Biochemist: The target is a dockerin domain-containing protein from Paenibacillus.

Its sequence is: MIDRIKAVSFKDLNQDGRTDIIIIADYITGVNAHGIERLPVAGIYFQKKDNTYTTLPELDKSINQTGHNRTLQNIIQYVSKQRINM

The starting minibinder is: SRFEFIAAFGAVRKAGGISEEMENFAHELLSVLIIIVDDIESWSKKELARYRKKVERLEKKNASFPDSKQKRILAKNIRKLLRMLEEKMQ

Predicted starting complex, target first:
């Protein structure tokens, strides 16, 4: 369940001249002795030539598993190194 | 799903020429959109009514902007959200 939308950004992440969309959402994952547990989850929507959007599940998984999911800047820097073609 | 609404926000950005105030509004609207689309199936009637009020407030705020293509795109998406909420409340 989504707790909140932490960040939204519009950026040409793969340098193809089309604006992509980054979303970071905080999800509630449980409750522990210190309170509610939250997990930030990043997702990227790449714009295609026909103006529809697609995701790359393995890229999203990599961003989230490596901890780059906490800020827009970390996502932008991480993705710039991946040389993604749409 | 989120993809329809994501495409609408892409269209607003591609059109360009919006004020900082309208851009901030578009980000606020997208945030509410995502929560509704992702969670609406799990909501009680009380939660549905709460979010309907939120979307009605956003509708009034959008109406206060000068006429533009961007305003019309956002208005279309606001009406879709209201329809989703109303259908679910029945």

Structural biologist: All structures and effects on binding here are computed, not measured in an experiment.

Biochemist: The first trial is L30F, in helix 2 of the binder. What happens?

Structural biologist: The starting design has no reliable placement on the target, so L30 has no partners I can name. The mutation is predicted to weaken binding. The variant cannot be placed with confidence either, leaving no contacts to explain why. The start remains the running best.

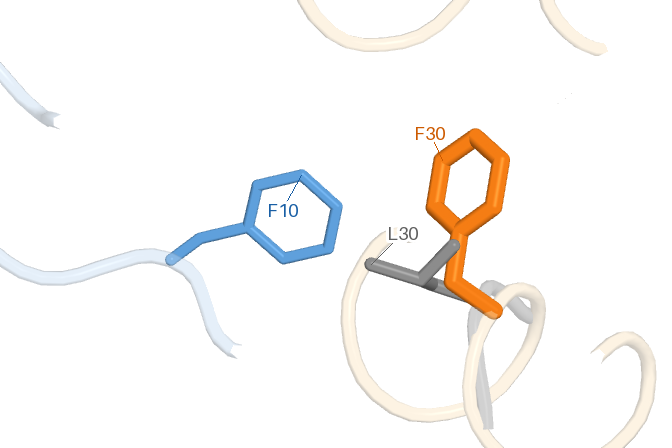
An overlay shows L30F near target F10, with the old side chain gray, the new one orange and the target residue blue. Only one of the repeated predictions is pictured each time, with dashes for its possible hydrogen bonds; some don't hold up in repeat predictions, and the text doesn't count them.

Biochemist: What about K14Y+S31F, which puts aromatic rings on helices 1 and 2?

Structural biologist: Neither original residue has dependable contacts, and predicted affinity falls. The binding arrangement is still uncertain, so I cannot assign the loss to either ring.

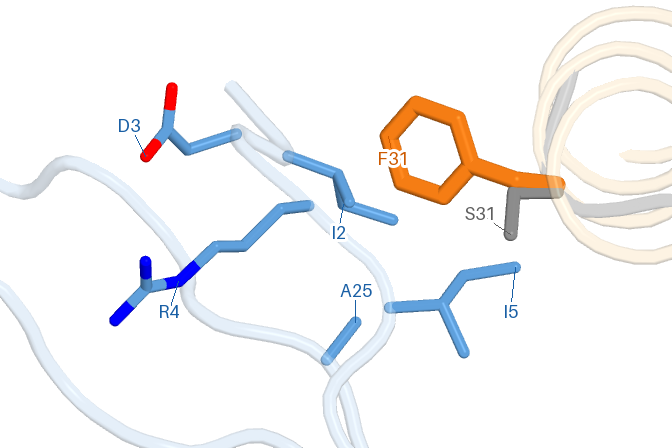
S31F is overlaid beside target I2, D3, R4, I5 and A25.

Biochemist: And I6V+L30F, shortening a helix 1 side chain alongside the earlier mutation?

Structural biologist: The partners of I6 and L30 are equally unknown. This pair is predicted to bind worse than the start, again without a trustworthy placement. L30F was unfavorable alone, so we learn little about valine.

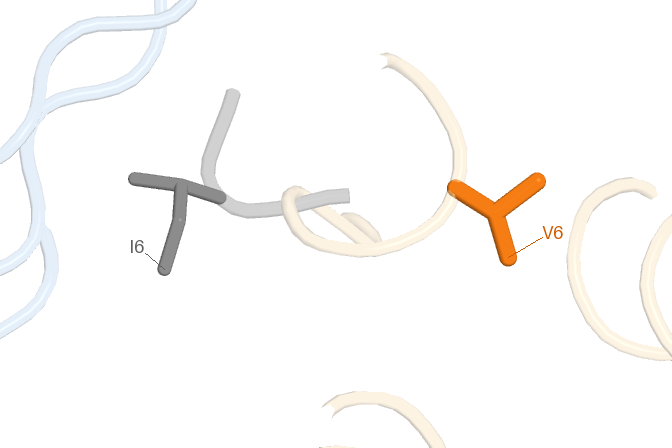
I6V appears in an overlay, with no target residue near enough to draw.

Biochemist: How does F3L+H27Q fare?

Structural biologist: F3 in helix 1 and H27 in helix 2 have no established partners. The variant is predicted to bind more tightly and becomes the running best. An interface now emerges: binder L3 rests against target Y45 and Y53, while binder Q27 grazes target V8 and F10, all on strands. Leucine may fit the tyrosines more easily than a rigid ring does, but the two mutations share the credit.

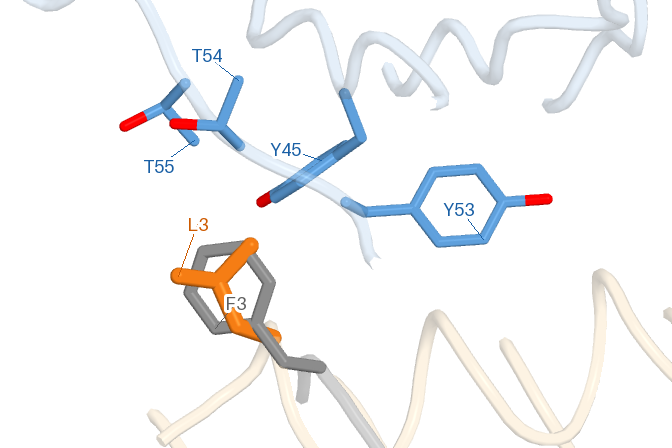
F3L is shown with target Y45, Y53, T54 and T55.

Biochemist: With those carried forward, what does L33E do?

Structural biologist: L33, in helix 2, makes no consistent contact with the target. Predicted affinity is essentially unchanged. Glutamate finds no partner either, which may explain the indifference, although binder F9 now meets target F10 and binder Q27 settles against target V8. The mutation is not kept.

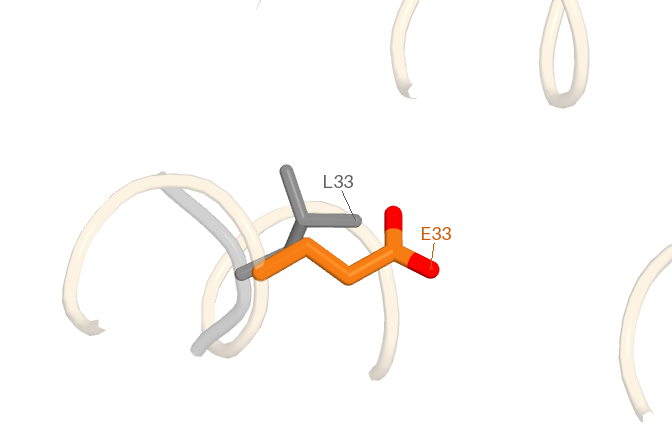
L33E is shown with no target residue in drawing range.

Biochemist: What about R13I in helix 1?

Structural biologist: Binder R13 lies against target F10. Predicted affinity rises sharply, and I13 joins the running best. Isoleucine keeps F10 and also reaches target T19. Around it, binder F9 and A26 gain contact with F10, and binder Q27 with target V8. A compact hydrophobic side chain probably suits that ring better than a long, charged one, letting both helices close around it.

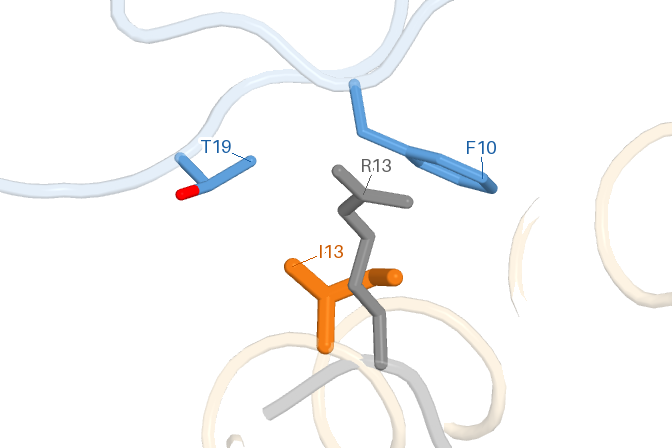
R13I is shown beside target F10 and T19.

Biochemist: What comes of I6V+G10K+K14L+S31D?

Structural biologist: Binder I6 sits among target I21, Y45 and Y53, and binder G10 just brushes I21 and Y53. K14 touches target N51, and S31 touches target I5. The combination is predicted to bind far more weakly and is dropped. It has no reliable placement. Lysine may crowd the space glycine left, and aspartate may bring charge against a hydrophobic side chain, but neither is tested alone.

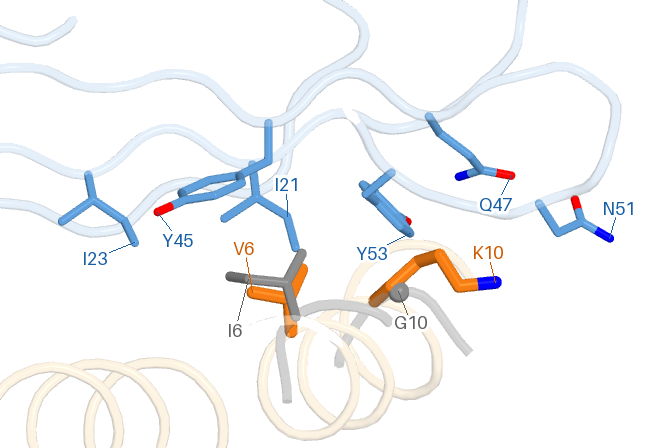
I6V and G10K are overlaid among target I21, I23, Y45, Q47, N51 and Y53.

Biochemist: And K14N+S42F?

Structural biologist: K14 touches target N51, whereas S42 in helix 2 has no regular partner. The predicted effect is positive, so both mutations enter the running best. N14 hydrogen-bonds to target Q47 and F42 leans on target M1, although binder D38 loses its hydrogen bond to target Y27. The pairing of amides, the added hydrophobic contact, or both could account for the gain.

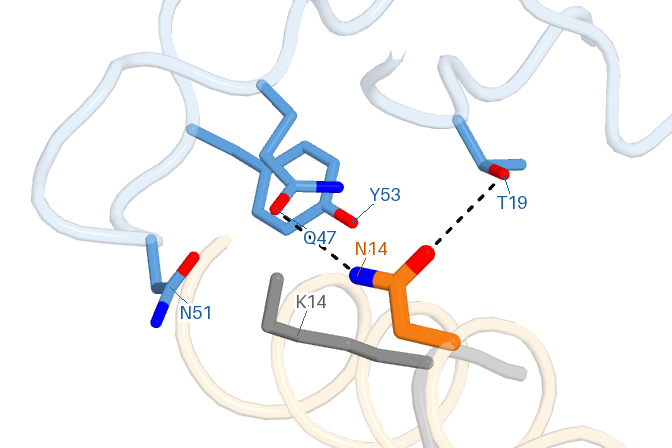
K14N is shown with target T19, Q47, N51 and Y53.

Biochemist: I34V trims a carbon from a helix 2 side chain. What follows?

Structural biologist: Binder I34 contacts target I5 and I23. The variant is predicted to bind about equally well, and the running best stands. Valine keeps only I5, but binder L30 picks up I23, and binder D38 regains its hydrogen bond to target Y27. These adjustments may offset the shorter reach.

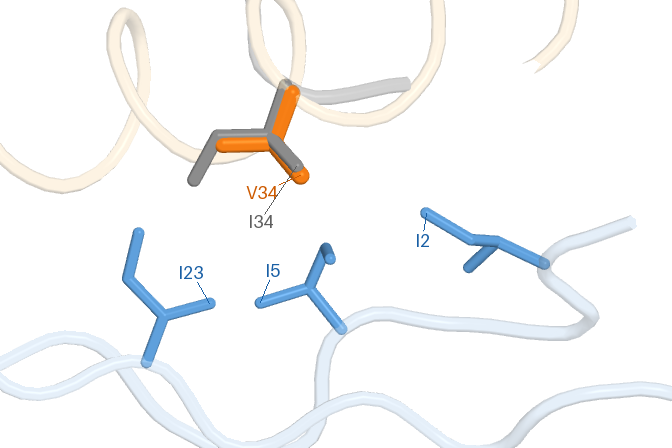
I34V is shown near target I2, I5 and I23.

Biochemist: What does L33E do on the present running best?

Structural biologist: L33 still has no lasting target contact. This time predicted affinity falls steeply. E33 has no partner either, but binder I13 loses target T19, and binder A26 and Q27 lose target F10, while binder F9 gains target I21. The effect seems indirect, and the contacts do not reveal why the earlier design tolerated it. A neutral result need not carry over between backgrounds.

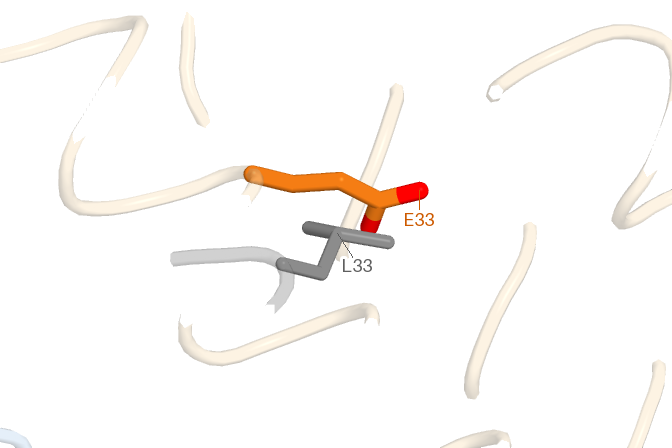
The close-up shows L33E, with no target residue close enough to include.

Biochemist: How about I6R+L30S?

Structural biologist: Binder I6 nestles against target I21, Y45 and Y53, and binder L30 against target V8 and F10. The pair is predicted to weaken binding greatly, and the binder's position becomes uncertain. Putting a charge into one hydrophobic patch while withdrawing bulk from another plausibly undermines the grip of both helices.

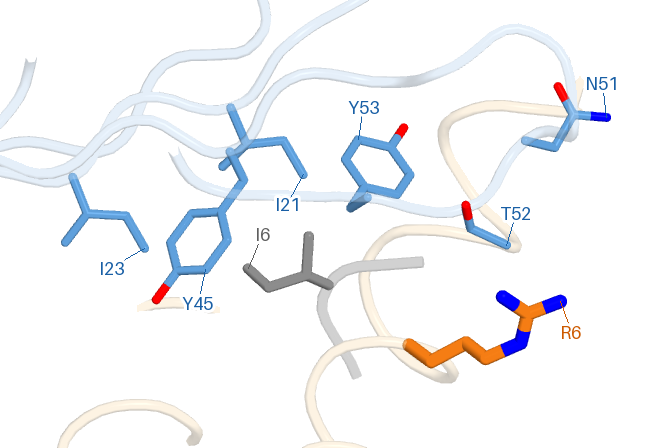
I6R is overlaid with target I21, I23, Y45, N51, T52 and Y53.

Biochemist: What is the result for F9L+L30N+S31N+D38N?

Structural biologist: On the target, F10 is touched by binder F9 and L30, V8 by L30, I5 by S31, and I2 by D38. The predicted effect is strongly negative, and no dependable arrangement remains. Polar asparagine looks a poor substitute for leucine here, though any of the mutations could contribute.

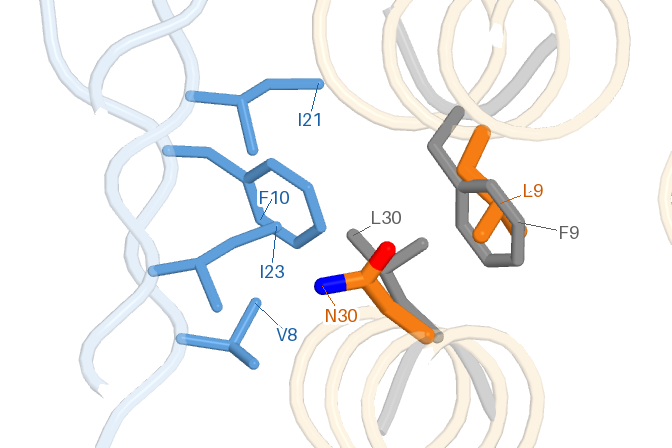
L30N and F9L are overlaid near target V8, F10, I21 and I23.

Biochemist: And L30S by itself?

Structural biologist: Leucine spans target V8 and F10. With serine, the design is predicted to bind much worse. S30 retains only V8, binder E23 and A26 also come away from F10, and binder F42 leaves target M1. This isolates position 30, where leucine's nonpolar bulk probably helps seat helix 2. Bulk alone may not suffice, since phenylalanine was unfavorable in the starting design.

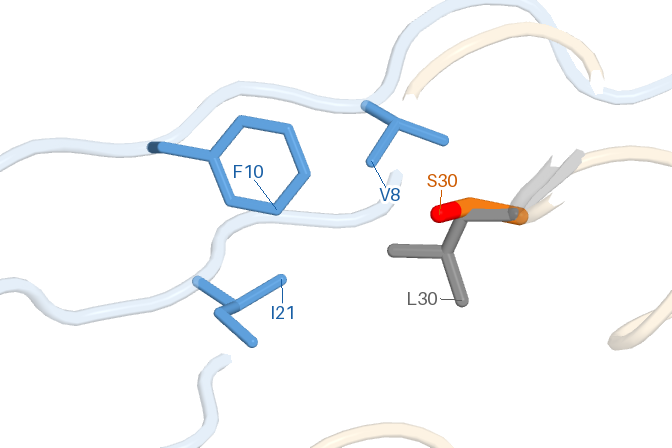
L30S is shown with target V8, F10 and I21.

Biochemist: What happens with E23F in helix 2?

Structural biologist: Binder E23 rests against target F10. Predicted affinity falls a long way. The new phenylalanine makes no stable target contact, and binder A26 loses F10 too. One might expect the rings to pair, but glutamate's flexible chain may lie along F10 in a way this rigid ring cannot.

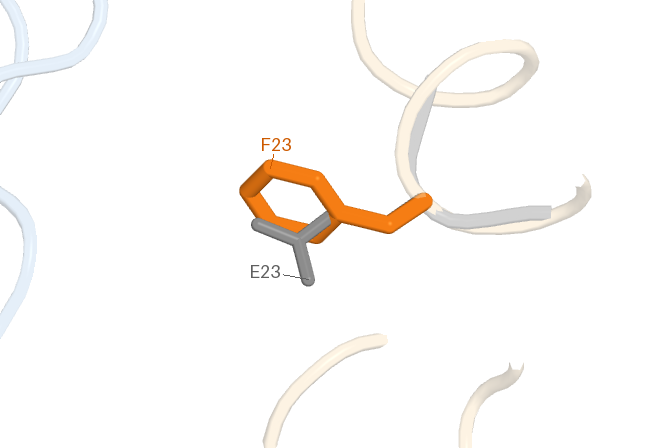
E23F appears in an overlay, without any target residue near enough to show.

Biochemist: How does R2L+E23W compare with the running best?

Structural biologist: Binder R2, in helix 1, hydrogen-bonds to target Y27 and Y45, while E23 touches target F10. The variant is predicted to bind far more weakly. Tryptophan keeps F10, but L2 only skims Y45, and binder F42 loses target M1. Leucine's side chain cannot hydrogen-bond to tyrosine hydroxyls, a likely cost, though its effect cannot be separated from tryptophan's.

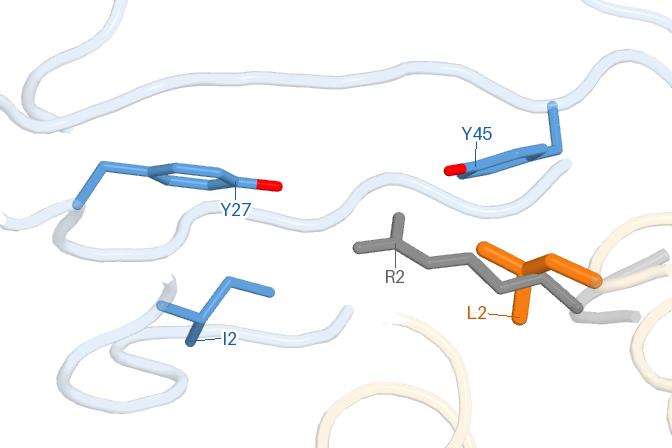
R2L is shown with target I2, Y27 and Y45.

Biochemist: What about I13W?

Structural biologist: Binder I13 touches target F10 and T19. Tryptophan is predicted to weaken binding, so isoleucine stays. W13 keeps both partners and binder D38 regains its hydrogen bond to target Y27, but binder E23 loses F10. The larger side chain may disturb how its neighbors gather around that ring.

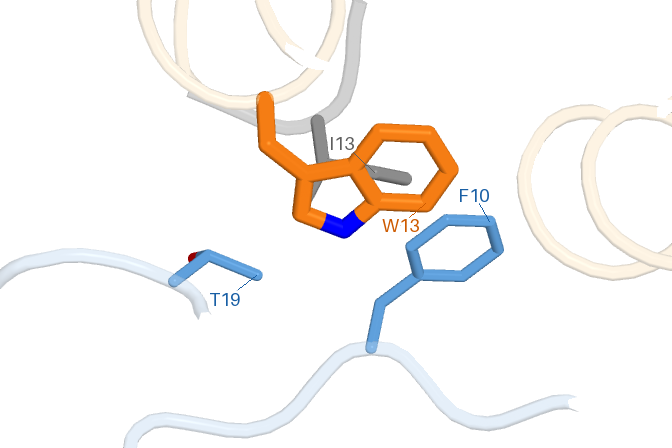
I13W is shown next to target F10 and T19.

Biochemist: And Q27F?

Structural biologist: Binder Q27 lies against target V8 and F10 and hydrogen-bonds to the V8 backbone. The predicted effect is large and negative. Phenylalanine touches both residues but cannot make that bond. Binder I13 also loses target T19, and binder E23 and A26 lose F10. Glutamine's amide probably helps align the helix with the strand.

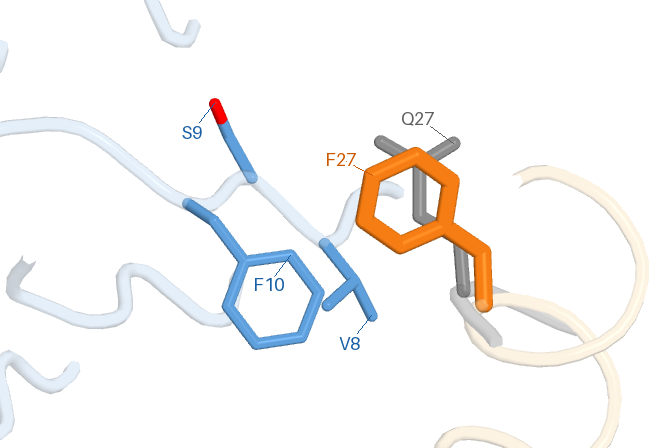
Q27F is shown alongside target V8, S9 and F10.

Biochemist: What does E4D+G17P+I34V+M89E do?

Structural biologist: E4 in helix 1, G17 in a loop and M89 in helix 4 have no persistent target contacts, while I34 touches target I5 and I23. The set is predicted to strengthen binding and becomes the running best. V34 keeps only I5, the others remain without partners, and binder D38 recovers its hydrogen bond to target Y27. I34V alone restored that bond with no clear benefit, so the contacts do not explain the gain. Proline might stiffen the loop, but that is conjecture.

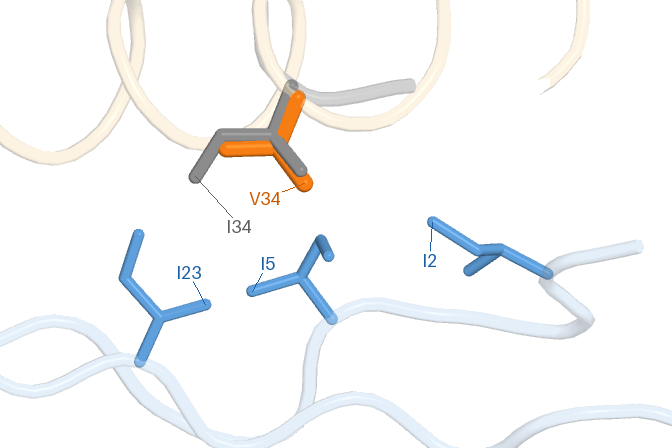
I34V is shown among target I2, I5 and I23.

Biochemist: From there, what about S31A+E47D?

Structural biologist: Binder S31 touches target I5, and binder E47 in helix 3 has no regular partner. Predicted affinity stays about level, and neither mutation is kept. Alanine still meets I5 and D47 remains unengaged, suggesting that the serine hydroxyl matters little.

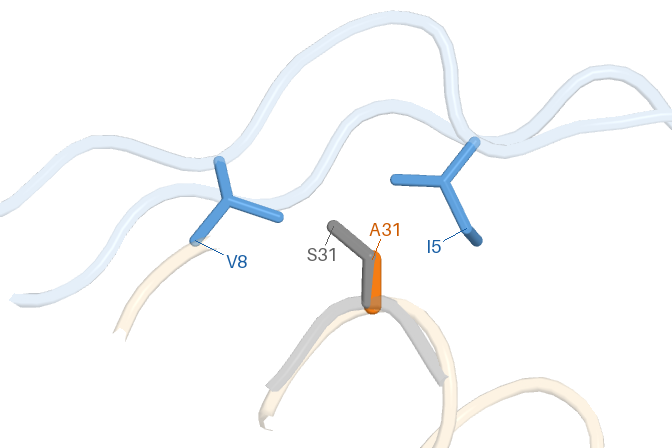
S31A is shown beside target I5 and V8.

Biochemist: Which design is best overall?

Structural biologist: The one carrying F3L+E4D+R13I+K14N+G17P+H27Q+I34V+S42F+M89E. It is predicted to bind far more tightly than the start, with a confidently modelled interface.

Its sequence is: SRLDFIAAFGAVINAGPISEEMENFAQELLSVLVIIVDDIEFWSKKELARYRKKVERLEKKNASFPDSKQKRILAKNIRKLLRMLEEKEQ

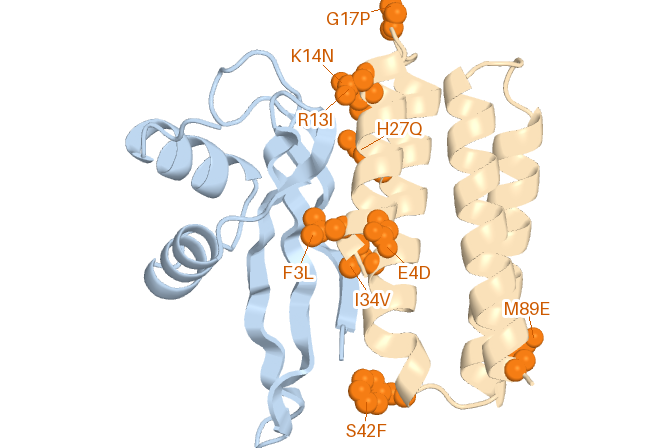
The whole complex shows the target in pale blue and the binder in pale orange, with side chains that differ from the start as orange spheres.

Biochemist: So what does this target want from a binder?

Structural biologist: The predictions favor two helices covering its hydrophobic strand residues. Target F10 is central, surrounded by binder F9, I13, E23, A26, Q27 and L30. Single mutations support a compact hydrophobic residue at 13, leucine at 30, and flexible polar side chains over phenylalanine at 23 and 27. Glutamine's backbone hydrogen bond may help, although it is not evident in the final model.

Aliphatic binder L3 and I6 cover target Y45 and Y53, while binder S31, V34 and I35 cover target I5. Serine or alanine serves at 31, and isoleucine or valine at 34. Polar residues add hydrogen bonds, though their separate contributions are untested: binder R2 to target Y27 and Y45, N14 to target Q47, D38 to target Y27, and D39 to the backbone of target I2.

The predictions argue against new aromatic rings around target F10, serine at binder position 30, and, less certainly, charges at binder positions 6 and 10. They also favor keeping binder L33, which can matter without steadily touching the target.